# An antibody Fv against a DUF7768 domain-containing protein

The target is a DUF7768 domain-containing protein, or possibly one domain of it.

Target sequence: MAIVYIASPYKALAVRESQRKAWAISIATQECLKIMRECEGFTPVSPILQFSYLDEEKHREIALKMGLELLKASDYIYMSTHEDAKYSQGMQEELALAKKLGIKELTLDLPL

Starting antibody: VH: QVQLQESGPGLVKPSQTLSLTCSFSGFSLSMRLVAVGWIRQPSGKGLEWLAYIDYSGDTYYNPSLKSRLTISKDTSKNQVSLKITSVTAADTAVYFCARHQGQRYDYWGQGTLVTVSS VL: DIQMTQSTSSLSASVGDRVTITCRASQRIDNALAWYQQKPGKAVKLLIYYGSRLRSGVPSRFSGSGSGTDYTLTISSLQQEDFATYFCQQGDDLPFTFGQGTKLEIK

The predicted pose of the binder on its target:
Amino acid sequence: MAIVYIASPYKALAVRESQRKAWAISIATQECLKIMRECEGFTPVSPILQFSYLDEEKHREIALKMGLELLKASDYIYMSTHEDAKYSQGMQEELALAKKLGIKELTLDLPL
Amino acid sequence: QVQLQESGPGLVKPSQTLSLTCSFSGFSLSMRLVAVGWIRQPSGKGLEWLAYIDYSGDTYYNPSLKSRLTISKDTSKNQVSLKITSVTAADTAVYFCARHQGQRYDYWGQGTLVTVSS
Amino acid sequence: DIQMTQSTSSLSASVGDRVTITCRASQRIDNALAWYQQKPGKAVKLLIYYGSRLRSGVPSRFSGSGSGTDYTLTISSLQQEDFATYFCQQGDDLPFTFGQGTKLEIK
Repeated sequence: MAIVYIASPYKALAVRESQRKAWAISIATQECLKIMRECEGFTPVSPILQFSYLDEEKHREIALKMGLELLKASDYIYMSTHEDAKYSQGMQEELALAKKLGIKELTLDLPL
Repeated sequence: QVQLQESGPGLVKPSQTLSLTCSFSGFSLSMRLVAVGWIRQPSGKGLEWLAYIDYSGDTYYNPSLKSRLTISKDTSKNQVSLKITSVTAADTAVYFCARHQGQRYDYWGQGTLVTVSS
Repeated sequence: DIQMTQSTSSLSASVGDRVTITCRASQRIDNALAWYQQKPGKAVKLLIYYGSRLRSGVPSRFSGSGSGTDYTLTISSLQQEDFATYFCQQGDDLPFTFGQGTKLEIK
């Protein structure tokens, strides 16, 4: 059973600021469900879902550190295919770090 | 994969109620923050937003038409319905349903023409 | 209600031209601005959202710019299939409102 880190957009989402967290959670949930349905032997983990109890402003630094530990513990990274993903600097940083750590990208040709 | 399709009566007499149904596939209104809305276009005119209903069942209406509009959903059938009461010739238009995603409509049906004929 | 104004109702151009369509909101809309393409008998297509973001699958010759109250759709090299009507839409406040549309015609 391999662990797949789910990288998905948050701050890059083109939605109302007051709804951005709820949208980020919804998108991350859909990506995790997609992995569960399409990929046997993979356990999806999302930093957005895992750390949704944190306050974005008060806990920003610790949330980033905890997300890095989650990525380091993962076997694969999956990059969300959501259309706002290409505007996410954070997702590109996660991908670059995964490459540096030898964590492979899992790709699916299925749109969100 | 995401598709929406409108169905309606084509022709409605003045003072009657116009009923429209949007059938969709490739998504569900059980998905958080997703909504389906209705937009209409009279011939040779611009687009007018009418209403949407979201995943939680909350409804939002254009204030200019609010007293005549009712939007409802059947999540198990992937359908959203719109009723417009007391129609007049001014309600003659092409009616579109579309998926609301954030602050925009990312998928639209092809539209269905409704003519109010006196 | 936020009024959306497209000052040009029709525009004539040739294949290969650079075309600019403008849209003004009656108040600031915080980049909650979308551009749509409409052709007769076809579903309306979302081209640009959030003022400047290109929707997946839309050709890169389409671009959006602007902020605050003033927004622009640009087609960098007009193709035959681009002759259509273009609408802007604000999503900042209910009721959602659209510009009157700009019909792009072959010259």

The site combines loop residues A12 to R16 and H82 to D84 with helical residues Q19, A22, W23, S26, I27, K86 and Y87. Target residues have no prefix, while H: and L: mark the antibody's heavy and light chains, each numbered sequentially. All structures and binding outcomes here come from computation, not measurement.

Each mutant is made from the running best, initially the starting antibody, and compared with it.

## The CDR loops around R16, W23 and Y87

Problem. In CDR-L2, the backbone of L:L54 hydrogen-bonds to K86 and Y87. What does L:L54V do?

Solution. It is predicted to be harmless, but offers no gain and is not kept. Valine retains the bond to K86, and a backbone contact probably depends little on the side chain.

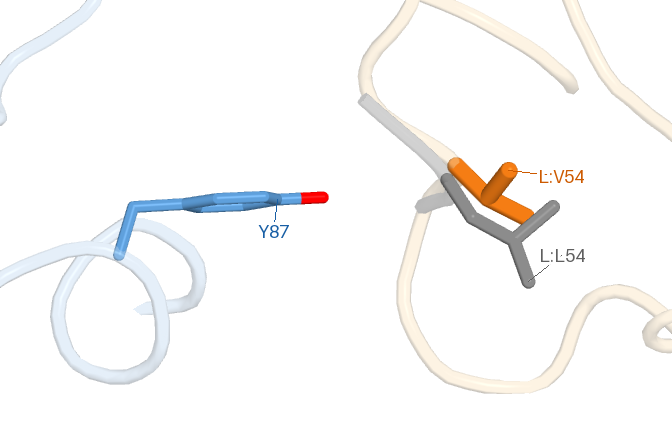
L:L54V beside Y87, with the old side chain gray, the new one orange and the target blue. Dashes in these pictures mark polar contacts in a single prediction; a bond that most other predictions lack is treated as absent in the text.

Problem. H:G102 in CDR-H3 grazes V15 and W23. How does H:G102W fare?

Solution. The substitution is predicted to diminish binding greatly. No reliable bound arrangement emerges; the indole may not fit, or the loop may need glycine's flexibility.

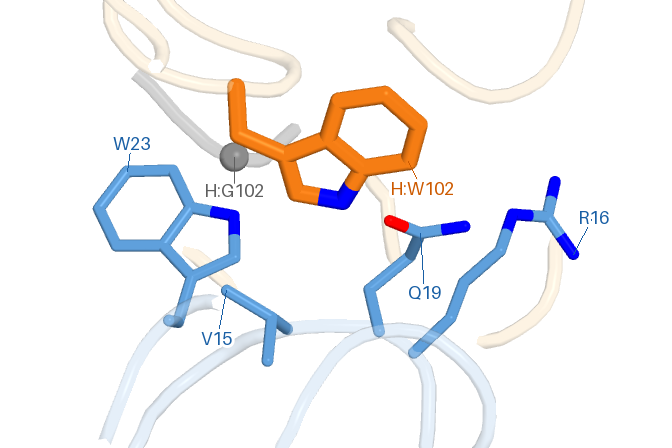
H:G102W with V15, R16, Q19 and W23.

Problem. L:D92 in CDR-L3 hydrogen-bonds to R16 through its backbone. What follows from L:D92Q?

Solution. Predicted binding is about the same, and the running best stands. The backbone bond survives, suggesting that the negative charge is dispensable.

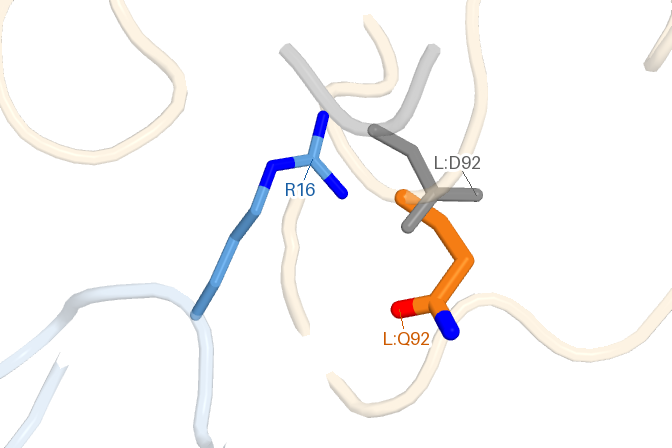
L:D92Q beside R16.

Problem. H:L33 in CDR-H1 rests against A22 and W23. What is the effect of H:L33N?

Solution. It is predicted to be harmful, and the mutant's placement is uncertain. Asparagine is close to leucine in size, so its polarity is the likely mismatch with this hydrophobic patch.

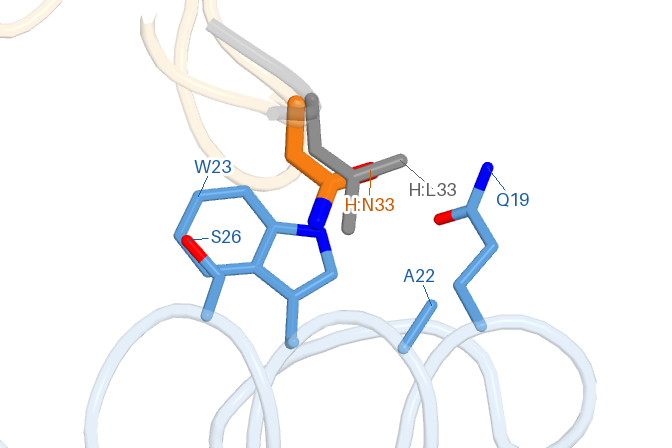
H:L33N with Q19, A22, W23 and S26.

## The light chain opposite D84

Problem. Framework residue L:Y49 lies against A14, E83 and D84, hydrogen-bonding to D84. What happens with L:Y49E?

Solution. A large loss of binding is predicted, with no dependable model of the complex. Glutamate removes the ring and presumably brings repulsion from E83 and D84.

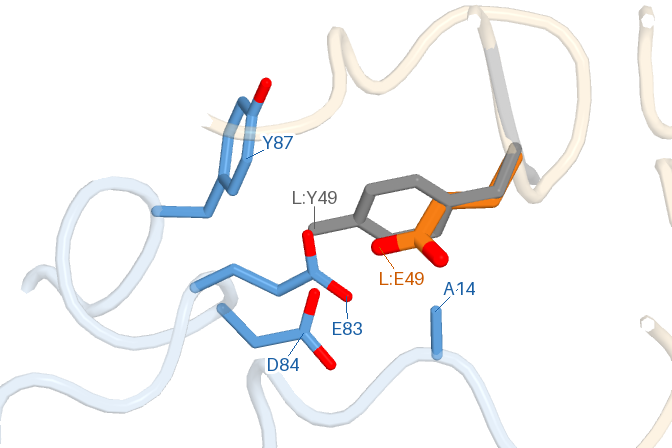
L:Y49E overlaid on the earlier design's pose, with A14, E83, D84 and Y87.

Problem. L:R53 in CDR-L2 forms a salt bridge with D84, hydrogen-bonds to the A12 backbone and touches A14 and Y87. What does L:R53E do?

Solution. Reversing the charge is predicted to diminish binding sharply. The mutant cannot be placed with confidence, plausibly because attraction to D84 becomes repulsion.

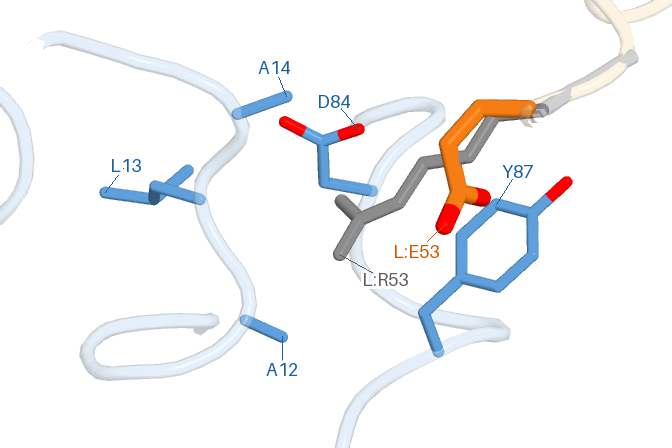
L:R53E overlaid on the earlier design's pose, with A12, L13, A14, D84 and Y87.

## The heavy chain near V15 and S26

Problem. H:R32 in CDR-H1 only brushes S26, while H:Q103 in CDR-H3 leans on R16. How do H:R32G and H:Q103L fare together?

Solution. The pair is predicted to boost binding, and this mutant becomes the running best. H:G32 lightly touches S26 and Q30, and H:L103 settles against A14 and V15. Leucine plausibly suits these nonpolar neighbours, but neither substitution can be credited alone.

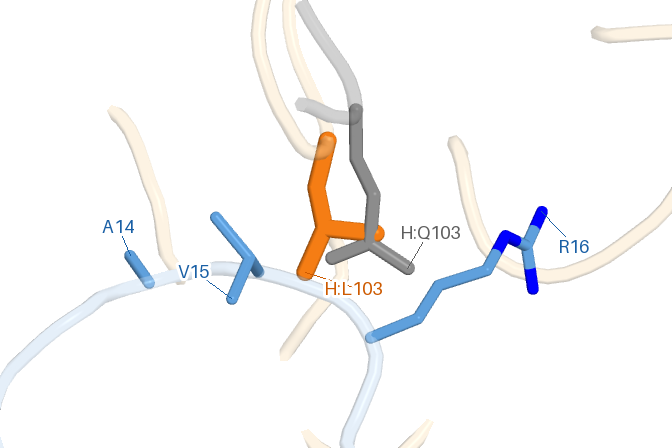
H:Q103L with A14, V15 and R16.

## Along the stretch from E83 to Y87

Problem. L:L54 now makes a backbone hydrogen bond to Y87. What comes of L:L54E?

Solution. The change is predicted to be neutral and is not carried forward. Glutamate only skims K86 and Y87, so, as valine also suggests, this position seems tolerant.

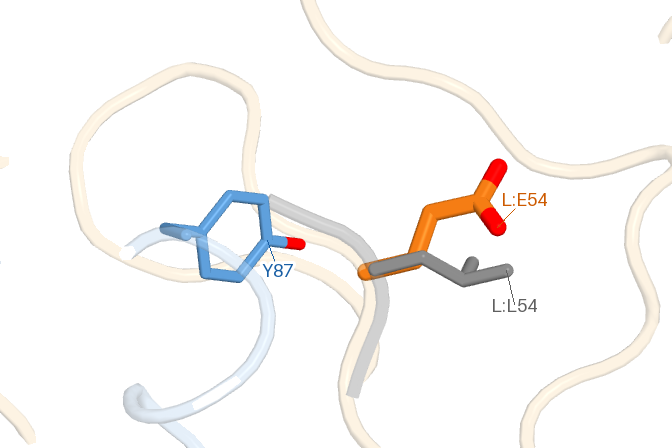
L:L54E beside Y87.

Problem. L:R55 in CDR-L2 has only glancing contact with E83. What does L:R55N do?

Solution. It is predicted to diminish binding. Asparagine touches E83 just as lightly, but the acidic H:D106 now sits near that target glutamate. Arginine may help offset the negative charge in this area.

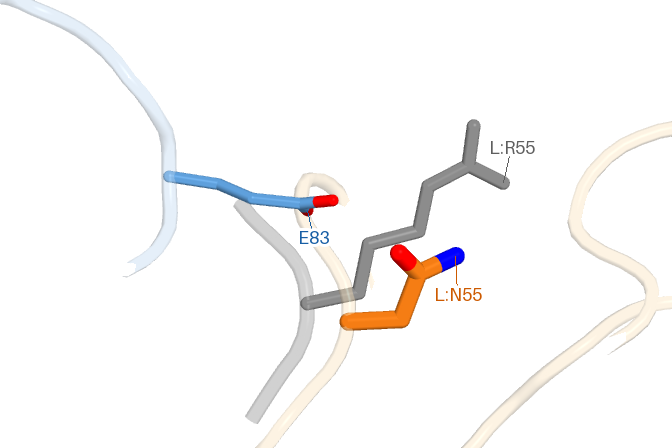
L:R55N beside E83.

Problem. H:D54 in CDR-H2 has no lasting target contact. H:R104 in CDR-H3 forms salt bridges with E83 and D84 and hydrogen-bonds to the A14 backbone. What results from H:D54N with H:R104K?

Solution. Together they are predicted to be harmless, leaving the running best unchanged. H:N54 makes no consistent contact either, and lysine keeps only the bridge to E83. A positive charge may suffice, though the pairing obscures each substitution's effect.

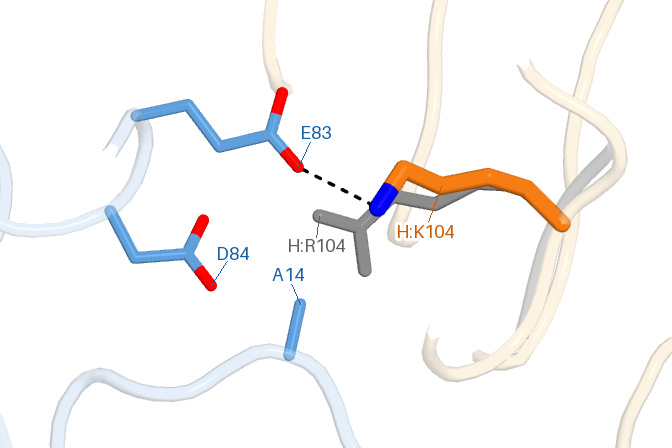
H:R104K with A14, E83 and D84.

Problem. L:Y49 still contacts A14, E83 and D84, with its hydrogen bond to D84. How does L:Y49I fare?

Solution. Isoleucine is predicted to be very harmful, and no convincing complex results. Since it adds no charge, the loss it shares with glutamate points to tyrosine's ring, its hydroxyl or both.

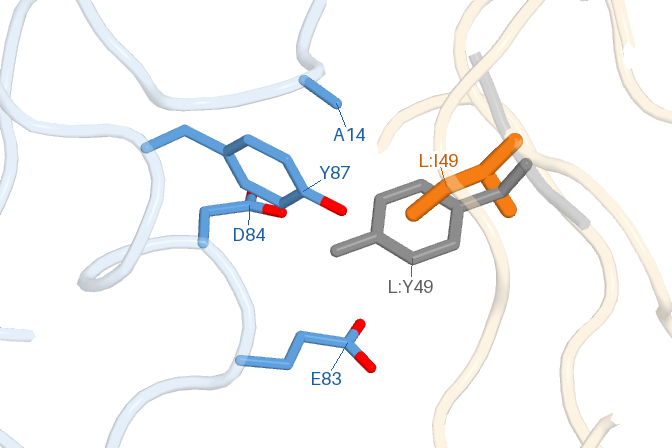
L:Y49I with A14, E83, D84 and Y87.

Problem. L:R53 currently pairs with D84, bonds to the A12 backbone and lies against Y87. What about L:R53N?

Solution. This mutant is predicted to bind less well. Asparagine keeps only the Y87 contact, and H:R104 loses its bridge to E83. New contacts from H:L33 to S26, H:Q101 to H82 and the L:L54 backbone to K86 apparently do not compensate. The penalty is milder than with glutamate, consistent with losing an attraction without adding repulsion.

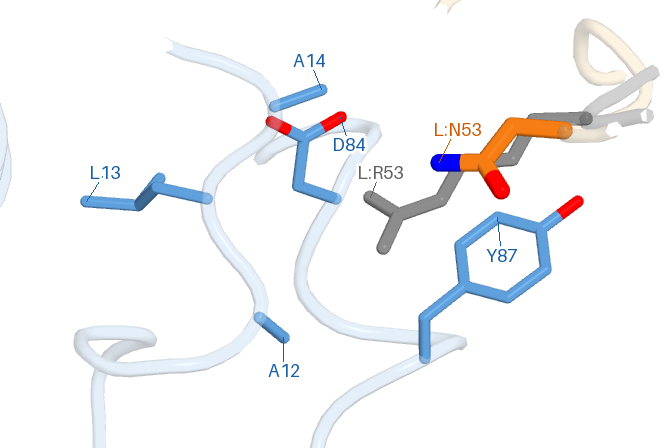
L:R53N with A12, L13, A14, D84 and Y87.

## Around W23, H82 and V15

Problem. H:Q101 in CDR-H3 sits against W23. What is the effect of H:Q101Y?

Solution. Tyrosine is predicted to be helpful and joins the running best. It keeps the W23 contact and hydrogen-bonds to H82. Elsewhere, H:L33 shifts from A22 to S26, H:L103 leaves A14, H:R104 loses its bridge to D84, and H:D106 nears E83. Aromatic packing and the added bond probably outweigh these costs.

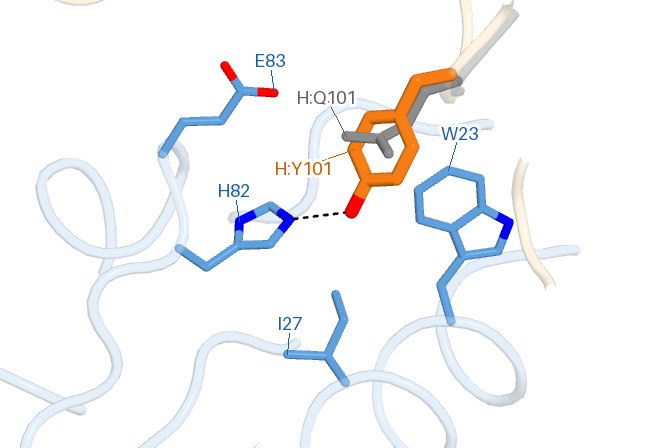
H:Q101Y with W23, I27, H82 and E83.

Problem. H:Y101 engages W23 and H82, while L:Y49 touches A14 and E83 and bonds to D84. What do H:Y101W and L:Y49N do together?

Solution. They are predicted to diminish binding severely, leaving the bound geometry unresolved. The other L:Y49 mutants make asparagine a likely cause, but tryptophan's own effect is unknown.

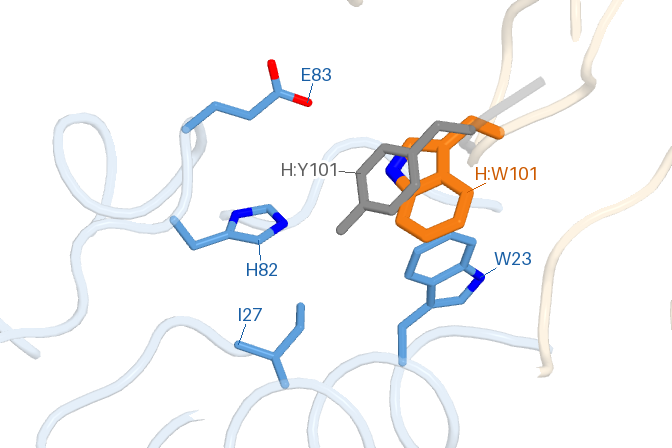
H:Y101W with W23, I27, H82 and E83.

Problem. H:L103 now rests on V15 and R16. What follows from H:L103K?

Solution. A steep fall in binding is predicted, with no trustworthy placement on the target. Lysine probably puts positive charge too near R16 while sacrificing nonpolar packing.

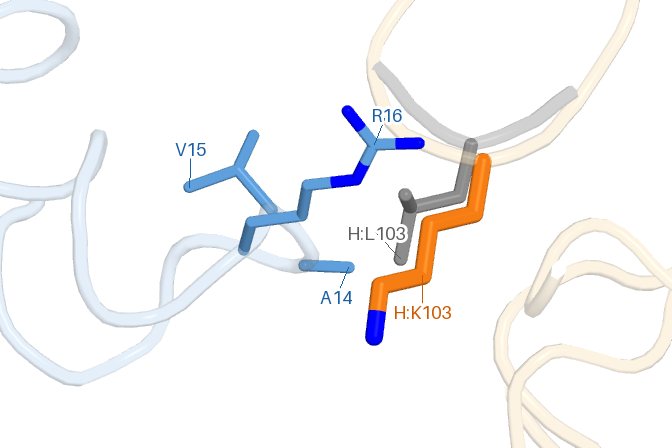
H:L103K with A14, V15 and R16.

Problem. H:V34 in CDR-H1 makes no sustained contact with the target. What does H:V34L do?

Solution. It is predicted to boost binding and is carried forward. Leucine itself just reaches W23. H:L33 regains A22 in place of S26, H:L103 regains A14, and L:L54 loses its backbone bond to Y87. The contacts do not clearly explain the gain, which may reflect how the loops settle.

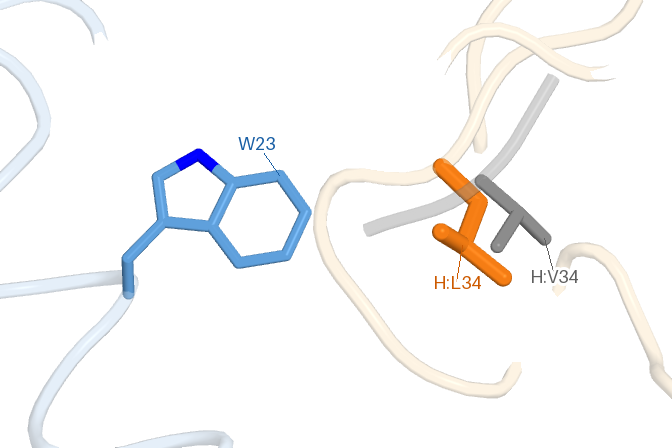
H:V34L beside W23.

Problem. H:Y101 still lies against W23 and bonds to H82. How does H:Y101E fare?

Solution. Glutamate is predicted to be harmful, although both contacts persist. H:R104 switches from E83 to D84, H:L103 leaves R16, H:L34 presses against W23, and the L:L54 backbone bonds to K86. Like glutamine, glutamate probably covers W23 less well than a ring, and its charge may be unwelcome near E83.

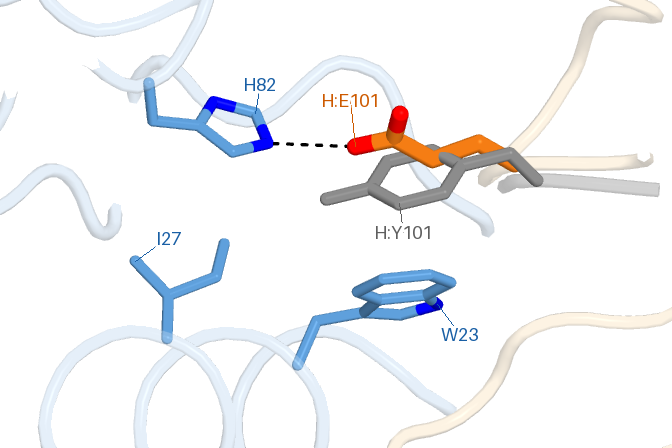
H:Y101E with W23, I27 and H82.

## The interface as a whole

The best design overall carries H:R32G, H:V34L, H:Q101Y and H:Q103L. It is predicted to bind far better than the starting antibody, and its interface is modelled with confidence.

Final antibody: VH: QVQLQESGPGLVKPSQTLSLTCSFSGFSLSMGLLAVGWIRQPSGKGLEWLAYIDYSGDTYYNPSLKSRLTISKDTSKNQVSLKITSVTAADTAVYFCARHYGLRYDYWGQGTLVTVSS VL: DIQMTQSTSSLSASVGDRVTITCRASQRIDNALAWYQQKPGKAVKLLIYYGSRLRSGVPSRFSGSGSGTDYTLTISSLQQEDFATYFCQQGDDLPFTFGQGTKLEIK

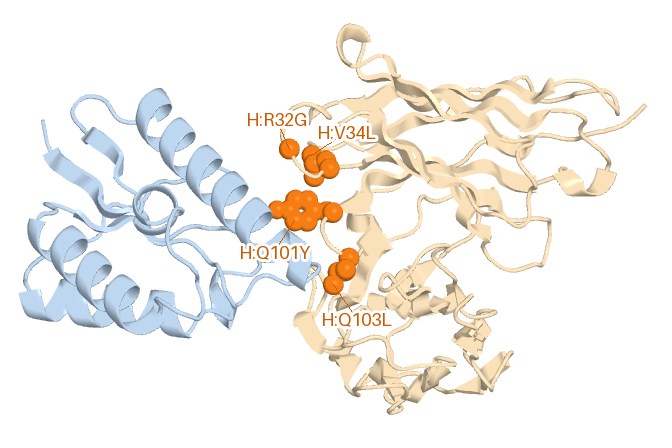
The final complex, with the target pale blue, the antibody pale orange and side chains that differ from the start as orange spheres.

Around W23 and V15, the predictions favor hydrophobic and aromatic side chains. H:L33 covers Q19, A22 and W23, while H:Y101 meets W23 and hydrogen-bonds to H82. H:L103, introduced together with H:G32, spans A14 to R16. Leucine is also preferred to valine at H:34, perhaps indirectly.

At the acidic E83 and D84, they favor tyrosine at L:49 and positive charge at L:53 and L:55. H:R104 supplies a further salt bridge, for which lysine may also serve. L:54 and L:92, whose hydrogen bonds use the backbone, tolerate the substitutions tried.

The predictions argue against acidic residues at L:49, L:53 or H:101, lysine at H:103, asparagine at H:33, a bulky replacement for H:G102, and giving up the tyrosine at L:49.